A nanobody against a cupin from Pseudomonadota

The target was a cupin from Pseudomonadota, or possibly one domain of it: MDNISYKVLLRTDRSWDGECYDPYPSGPPELSLLRYEIPPRAVVPWHRHFAPCVGMVVSGTLHVESRSGLWRVLEAGDALPEMVETAYRGIAGDEPVVVLVFHAGVKGMPTTIFDSP

The starting nanobody, numbered sequentially along the chain, was: EVQLVESGGGLVQAGGSLRLFCAASGFTVSDYYMSWLRQAPGKRREWVALISPEGFLVYADSVKDRFTISRDNAKNTVSLQMNSLKPEDTAIYFCARGDDLGGIYIADEIKYWGQGTQVTVSS

Predicted starting complex, target first:
């Protein structure tokens, strides 16, 4: 067998703020993968995701913060078990940030709702 | 040609109920993400509730389990049933038509909304 290796980046039943995920939503599945490009020092406004989802920072540094004041700093290669139905915000560091976000959604369900900045 | 007209606002005591209506013309409500937003005095407009073309319902945390968005495709209307009202629900409520941006909804990028209807909840 070839020297295939792997590393578990994420395996969890909880979002990054520690809350347990609800069961997966019912309905016809619709998976999505979004690429966000965030300018240096930009504030990602308060927003909420609506399906079970995971993020991964491809490049740059992203600081995320919940309304309760919990926070994480994410570097390139870090995975994030996203908060679902609960708002959080982010701030990019001094370099542009690229984040991929995978949603295990349902057809017609919004992935993300952003509030006014 | 696109118009949204809200109605049903008024004064109500805390714990009471109101039902808001949005009459749409110039488009079919079931083809779009339809939403309610509200703006309290001195605050930014905030998203309240949303119904997708497929009929999925999404609510802001502050109103979940108390408010119900629905639509009547035959009358081309959207409504918001508001139960267990609190003084912090006092605001001007707007009906809005959103576009699908790959499943992303951005309140600041809404181009079509009505004049609003005032809801005042007294303690």

Every structure and outcome below reflects how a predictive model saw the interface, and none was measured in a laboratory.

The first design put alanine in place of the binder's Glu54, in CDR2, and came out ahead in the prediction. Glutamate had rested against Gly108 in a target loop, and alanine did the same, which suggested that the long, charged side chain was unnecessary. Elsewhere, binder Ala107 met target Asp115, while binder Trp47 and Ile104 left target Ile113 and Tyr36, respectively. This became the working design.

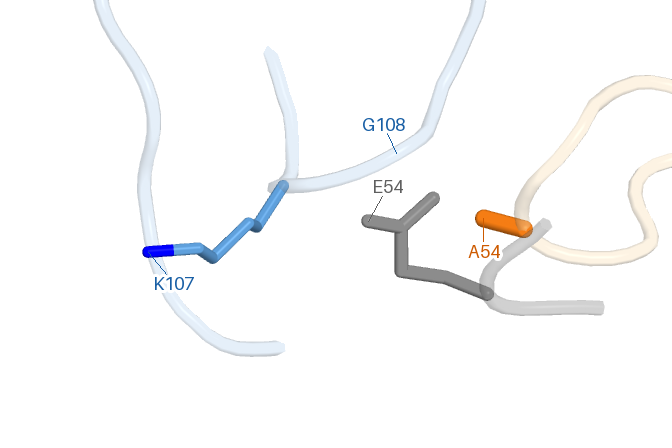
Alanine in place of Glu54 near target Lys107 and Gly108, with the old side chain gray, the new one orange and the target's residues blue. Here and below, any dashes link polar atoms that lie close in one sampled model; the text follows the consensus of the predictions, so the two can differ.

Glutamate back in place of Ala54, valine in place of Phe56 and alanine in place of Ile106 were together predicted to be neutral. Glu54 touched target Lys107 as well as Gly108. Val56 kept the phenylalanine's contacts with target Gly108 and Met109 but lost Pro110, and Ala106 still lay against target Phe114. The binder also shifted, its Tyr33 gaining a hydrogen bond to the backbone of target Gly108, so gains may have offset losses. The swaps were not kept.

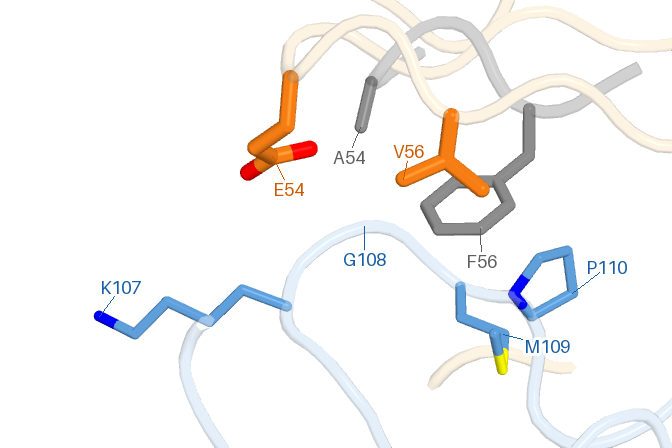
Valine in place of Phe56 and glutamate in place of Ala54, beside target Lys107 through Pro110.

A design with tryptophan in place of Leu50, serine in place of Ile104 and valine in place of Ile106 came out far behind in the prediction. Leu50 had touched target Ile113, both isoleucines had met target Phe114, and Ile104 had also reached target Leu34. The model could no longer place the binder reliably. Crowding at 50 or lost hydrophobic surface in CDR3 could have been responsible, but no swap could be singled out.

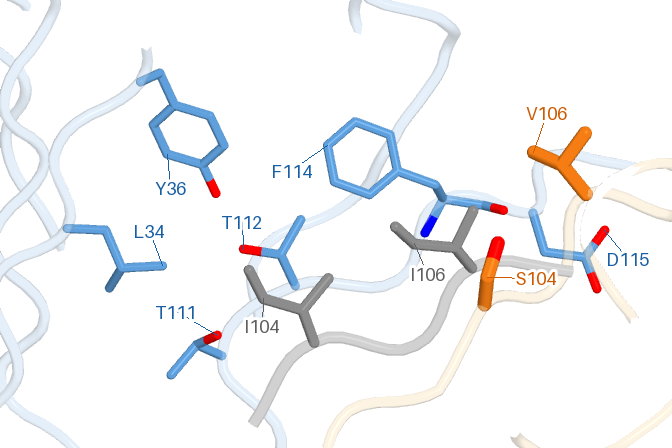
Serine in place of Ile104 and valine in place of Ile106, laid onto the earlier pose near target Leu34, Tyr36 and Phe114.

Isoleucine in place of Val58, threonine in place of Tyr59 and leucine in place of Gly103 made the nanobody much less likely to bind, by the model. Val58 had sat against target Phe50 and Ile113, Tyr59 had grazed target Arg48, and the Gly103 backbone had hydrogen-bonded to target Thr111 and Thr112. No dependable arrangement emerged to show which change mattered, and the working design stood.

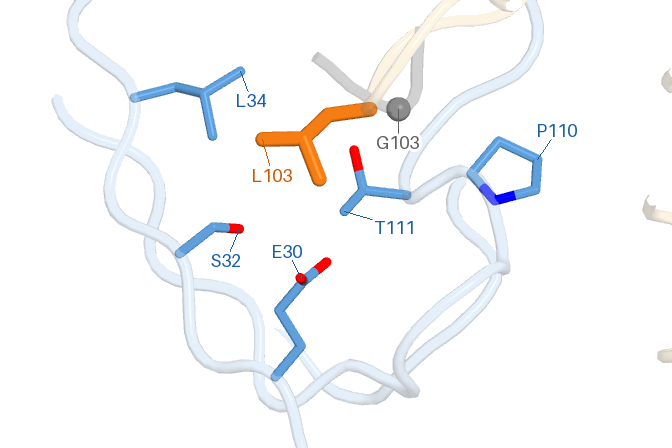
Leucine in place of Gly103, near target Leu34, Pro110 and Thr111.

Asparagine in place of Tyr105, in CDR3, was predicted to be severely damaging. Tyrosine had paired its backbone with target Thr112 and Phe114, as neighboring strands do in a sheet, while lying against Ile113. With asparagine, the binder's position became uncertain. A small polar side chain was probably a poor partner for that hydrophobic residue, and the swap was dropped.

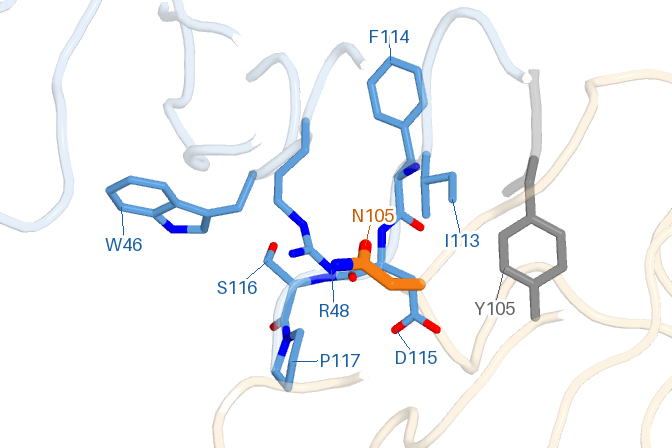
Asparagine in place of Tyr105, laid onto the earlier pose near target Ile113, Phe114 and Asp115.

With leucine in place of Tyr105, the modelled interaction got weaker than in the working design. Leucine preserved the backbone pairing and the contact with target Ile113, which binder Trp47 now touched too. These contacts did not explain the decline, and tyrosine stayed.

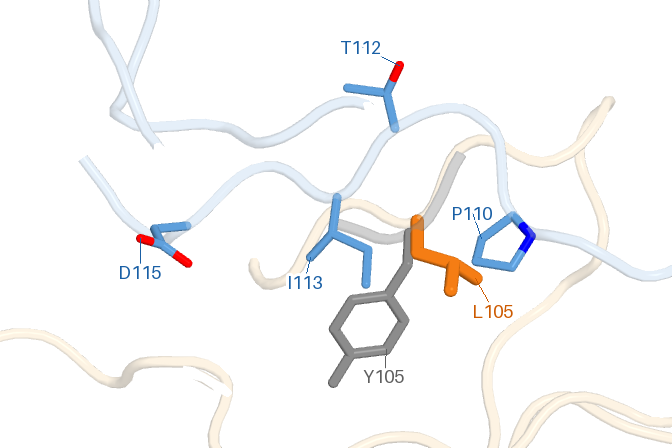
Leucine in place of Tyr105, with target Thr112, Ile113 and Asp115.

Aspartate in place of Tyr105 was predicted to be strongly deleterious. The pairing with the target strand gave way to an unresolved placement. Aspartate would have brought a negative charge close to the target's nonpolar Ile113 and acidic Asp115. Read alongside asparagine and leucine, this suggested that position 105 needed hydrophobic surface, even though its hydrogen bonds came from the backbone.

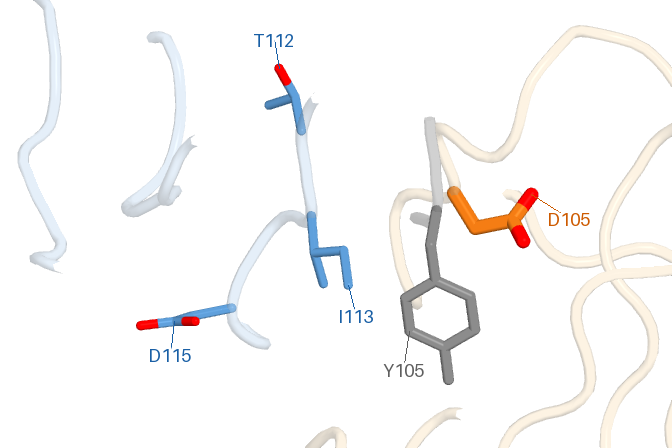
Aspartate in place of Tyr105, beside target Thr112, Ile113 and Asp115.

Tryptophan in place of Gly103 fell far behind the working design in the prediction. Glycine had held its backbone against target Thr111 and Thr112, whereas the variant found no convincing fit. Having no side chain, glycine lets chains approach closely, and a bulky indole probably prevented that approach.

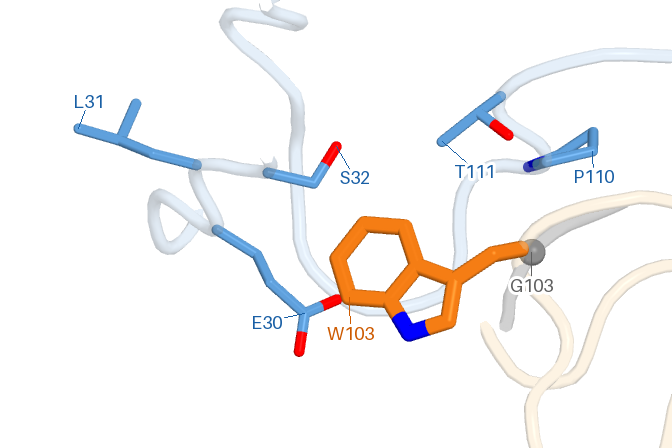
Tryptophan in place of Gly103, near target Glu30, Ser32 and Thr111.

Alanine in place of the neighboring Gly102 was predicted to be highly damaging. This glycine had only brushed target Thr111, yet one added methyl group left the model unsure where the binder belonged. So faint a contact could hardly account for the result. Glycine can adopt backbone angles that are costly for other residues, and the loop may have depended on them.

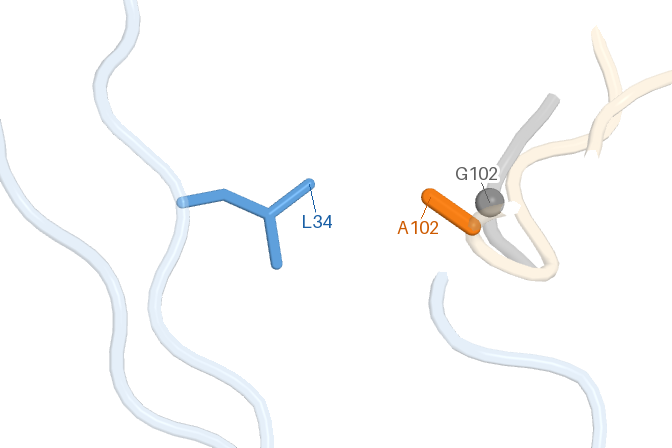
Alanine in place of Gly102, with target Leu34.

Threonine in place of Gly102 made binding much less likely, by the model. Where glycine had skimmed target Thr111, there was no trustworthy structure to inspect. Its branched side chain restricts the backbone, so the result fitted the idea that loop shape mattered here. Both glycines remained in the working design.

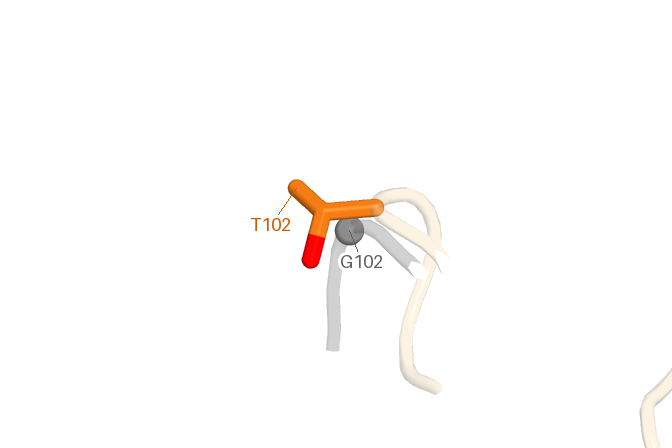
Threonine in place of Gly102, with no target residue near enough to be drawn.

Isoleucine in place of Val58, this time alone, came out behind in the prediction. Valine had fitted against target Phe50 and Ile113, and with isoleucine the binder could not be positioned with assurance. Since both are hydrophobic and branched, the extra carbon may simply have lacked room. Valine was retained.

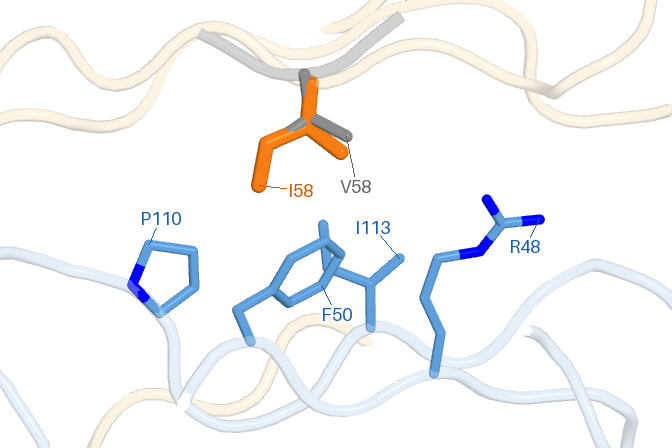
Isoleucine in place of Val58, among target Arg48, Phe50, Pro110 and Ile113.

The next design combined tryptophan in place of Tyr33, leucine in place of Tyr105 and phenylalanine in place of Asp108, and was predicted to be advantageous. Trp33, in CDR1, kept the contact with target Pro110, and Leu105 kept the strand pairing and the contact with target Ile113. Asp108 had lacked a consistent partner, but Phe108 spread across target Pro45 and Phe114 through Pro117. Target Ile113 meanwhile exchanged binder Leu50 and Val58 for Trp47 and Ala107.

Because leucine alone had been unfavorable, the gain presumably involved the other swaps. Trading a carboxylate near target Asp115 for a ring that could cover nonpolar surface was a plausible cause, although that swap was never isolated. All three entered the working design.

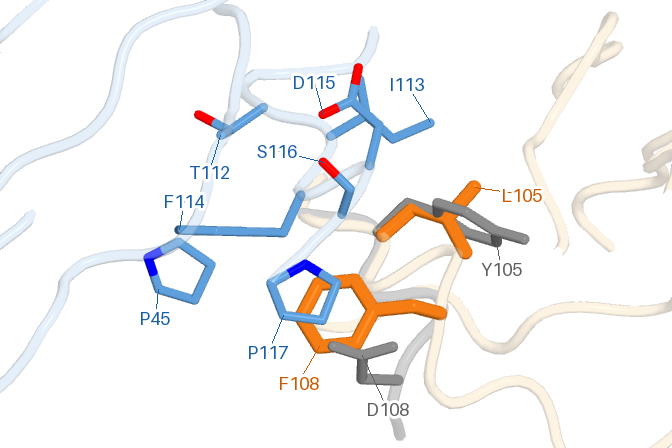
Leucine in place of Tyr105 and phenylalanine in place of Asp108, along target Pro45 and Thr112 through Pro117.

With asparagine in place of Gly103, leucine in place of Ile104 and tyrosine in place of Phe108, the modelled interaction got much weaker. Gly103 had bonded to the target strand, Ile104 had touched target Leu34 and Phe114, and Phe108 had covered the patch by target Pro45. The new complex was too uncertain to interpret. Every design lacking Gly103 had fared badly, but the other swaps could also have contributed, and none was adopted.

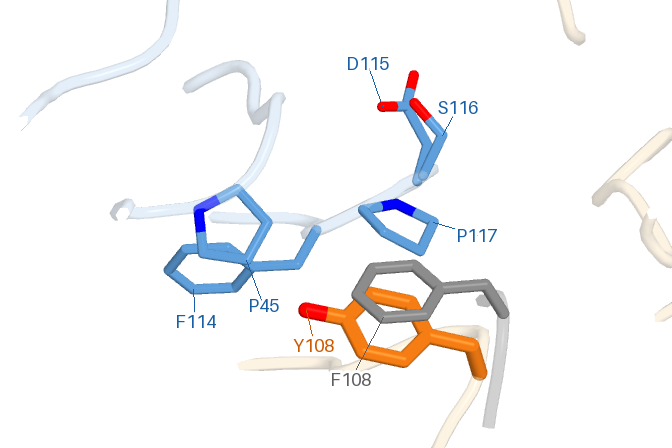
Tyrosine in place of Phe108, near target Pro45 and Phe114 through Pro117.

Tyrosine in place of Phe56 was predicted to be strongly deleterious. The phenyl ring had nestled against target Val106, Gly108, Met109 and Pro110, and adding a hydroxyl left the binder without a well-defined position. That polar group may have lacked space or a hydrogen-bonding partner in such nonpolar surroundings. Phenylalanine stayed.

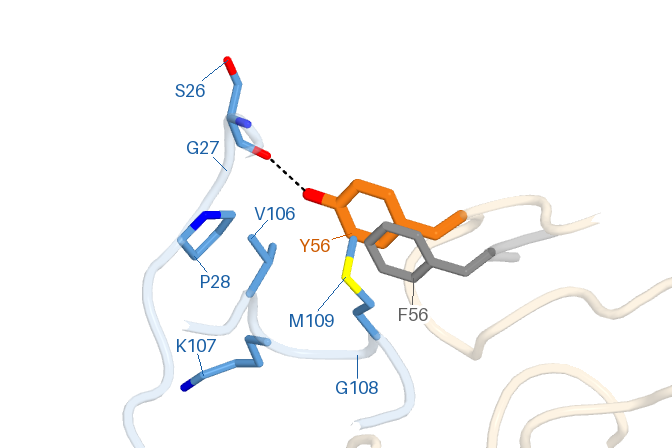
Tyrosine in place of Phe56, beside target Pro28 and Val106 through Met109.

Valine in place of Leu105 was predicted to be tolerated, with no clear change. It made the same backbone bonds to target Thr112 and Phe114 and still touched Ile113, which regained binder Leu50 and Val58 while losing Trp47 and Ala107. A smaller hydrophobic side chain apparently served about as well, and the working design kept leucine.

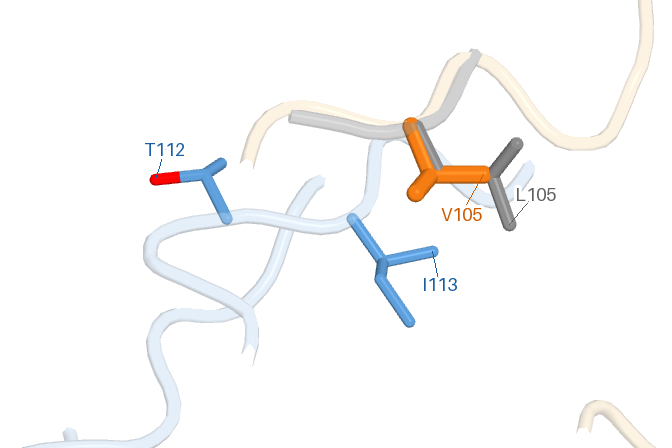
Valine in place of Leu105, with target Thr112 and Ile113.

Lysine in place of Glu109, in CDR3, came out level in the prediction. Neither residue made a lasting contact with the target, which probably explained why reversing the charge mattered so little. Binder Ala107 lost touch with target Ile113 at no evident cost. The swap was not carried forward.

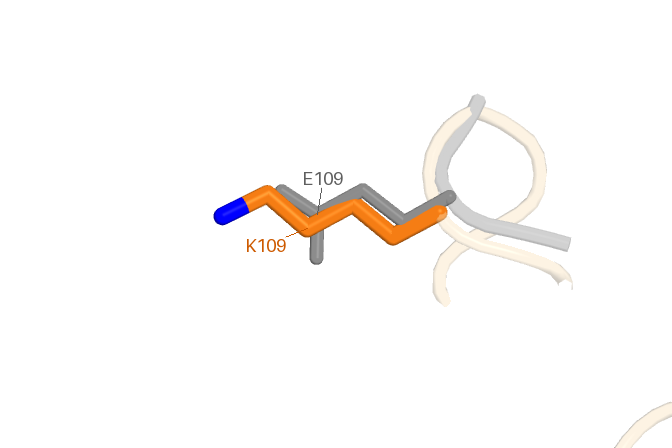
Lysine in place of Glu109, with no target residue close enough to appear.

Valine in place of Ala107 was predicted to be highly beneficial. Alanine had touched target Ile113 and formed a backbone hydrogen bond with Phe114. Valine kept that bond and settled against target Phe114 and Asp115. Binder Trp33 also reached target Ile113 and binder Phe56 reached target Phe50, while binder Ile104 and Leu105 left target Leu34 and Ile113, respectively. Valine favors extended backbones, so it may have steadied the strand pairing while adding nonpolar surface. It joined the working design.

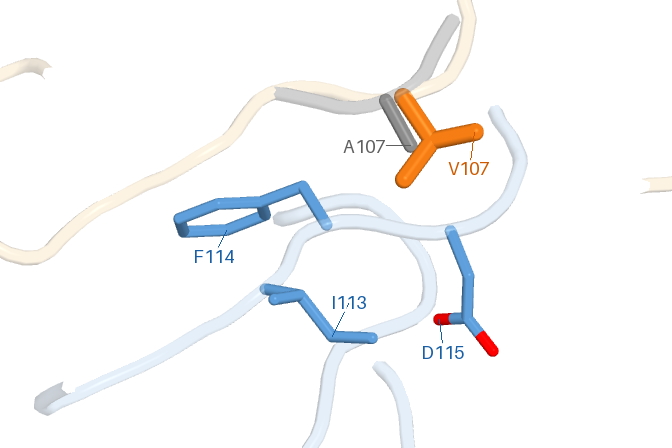
Valine in place of Ala107, beside target Ile113, Phe114 and Asp115.

Methionine in place of Phe56 made the modelled interaction much weaker. The ring had bridged target Phe50, Met109 and Pro110, whereas methionine touched only Gly108 and Met109. Binder Trp47 and Val58 picked up the abandoned residues, but binder Trp33 lost target Ile113, among other rearrangements. A flexible chain seemed a poor substitute for the broad, rigid ring, and the swap was set aside.

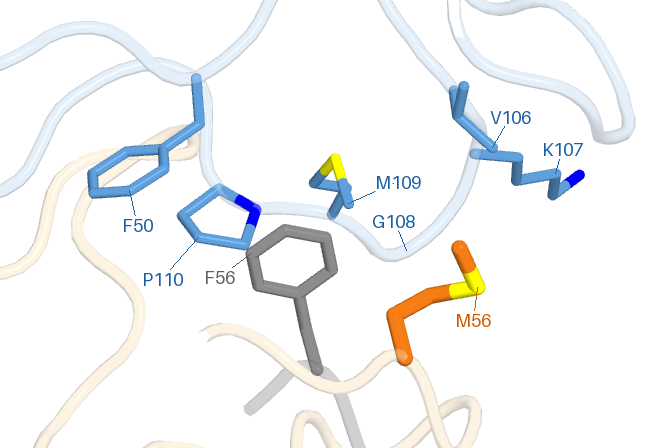
Methionine in place of Phe56, near target Phe50, Gly108, Met109 and Pro110.

The best design overall carried Trp33, Ala54, Leu105, Val107 and Phe108, and came out far ahead of the start in the prediction, with a confidently modelled interface: EVQLVESGGGLVQAGGSLRLFCAASGFTVSDYWMSWLRQAPGKRREWVALISPAGFLVYADSVKDRFTISRDNAKNTVSLQMNSLKPEDTAIYFCARGDDLGGILIVFEIKYWGQGTQVTVSS

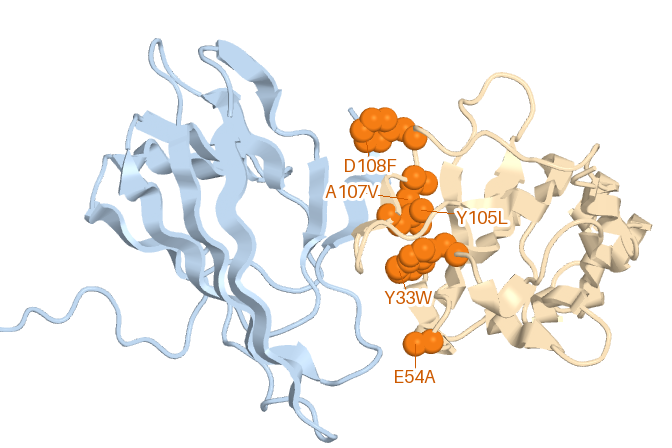
The whole final complex, with the target pale blue, the binder pale orange and the side chains that differ from the start as orange spheres.

The predictions favored a binder whose CDR3 ran alongside target Thr111 through Phe114, with backbone hydrogen bonds from positions 103, 105 and 107. They favored glycine at 102 and 103, a hydrophobic residue at 105, where tyrosine outdid leucine and valine matched leucine, and valine at 107, the clearest single gain. Isoleucines at 104 and 106 lay against target Phe114, and Phe108 extended the interface to target Pro45 and Pro117, though its benefit was seen only in a combination that included Trp33. Around target Phe50 and Gly108 through Pro110, the preferred binder offered that tryptophan, a small residue at 54, phenylalanine at 56 and valine at 58.

The predictions argued against replacing either CDR3 glycine, against asparagine or aspartate at 105, and against isoleucine at 58. At 56 they disfavored both tyrosine and methionine, and valine was tolerated only in a design with other swaps and a shifted pose.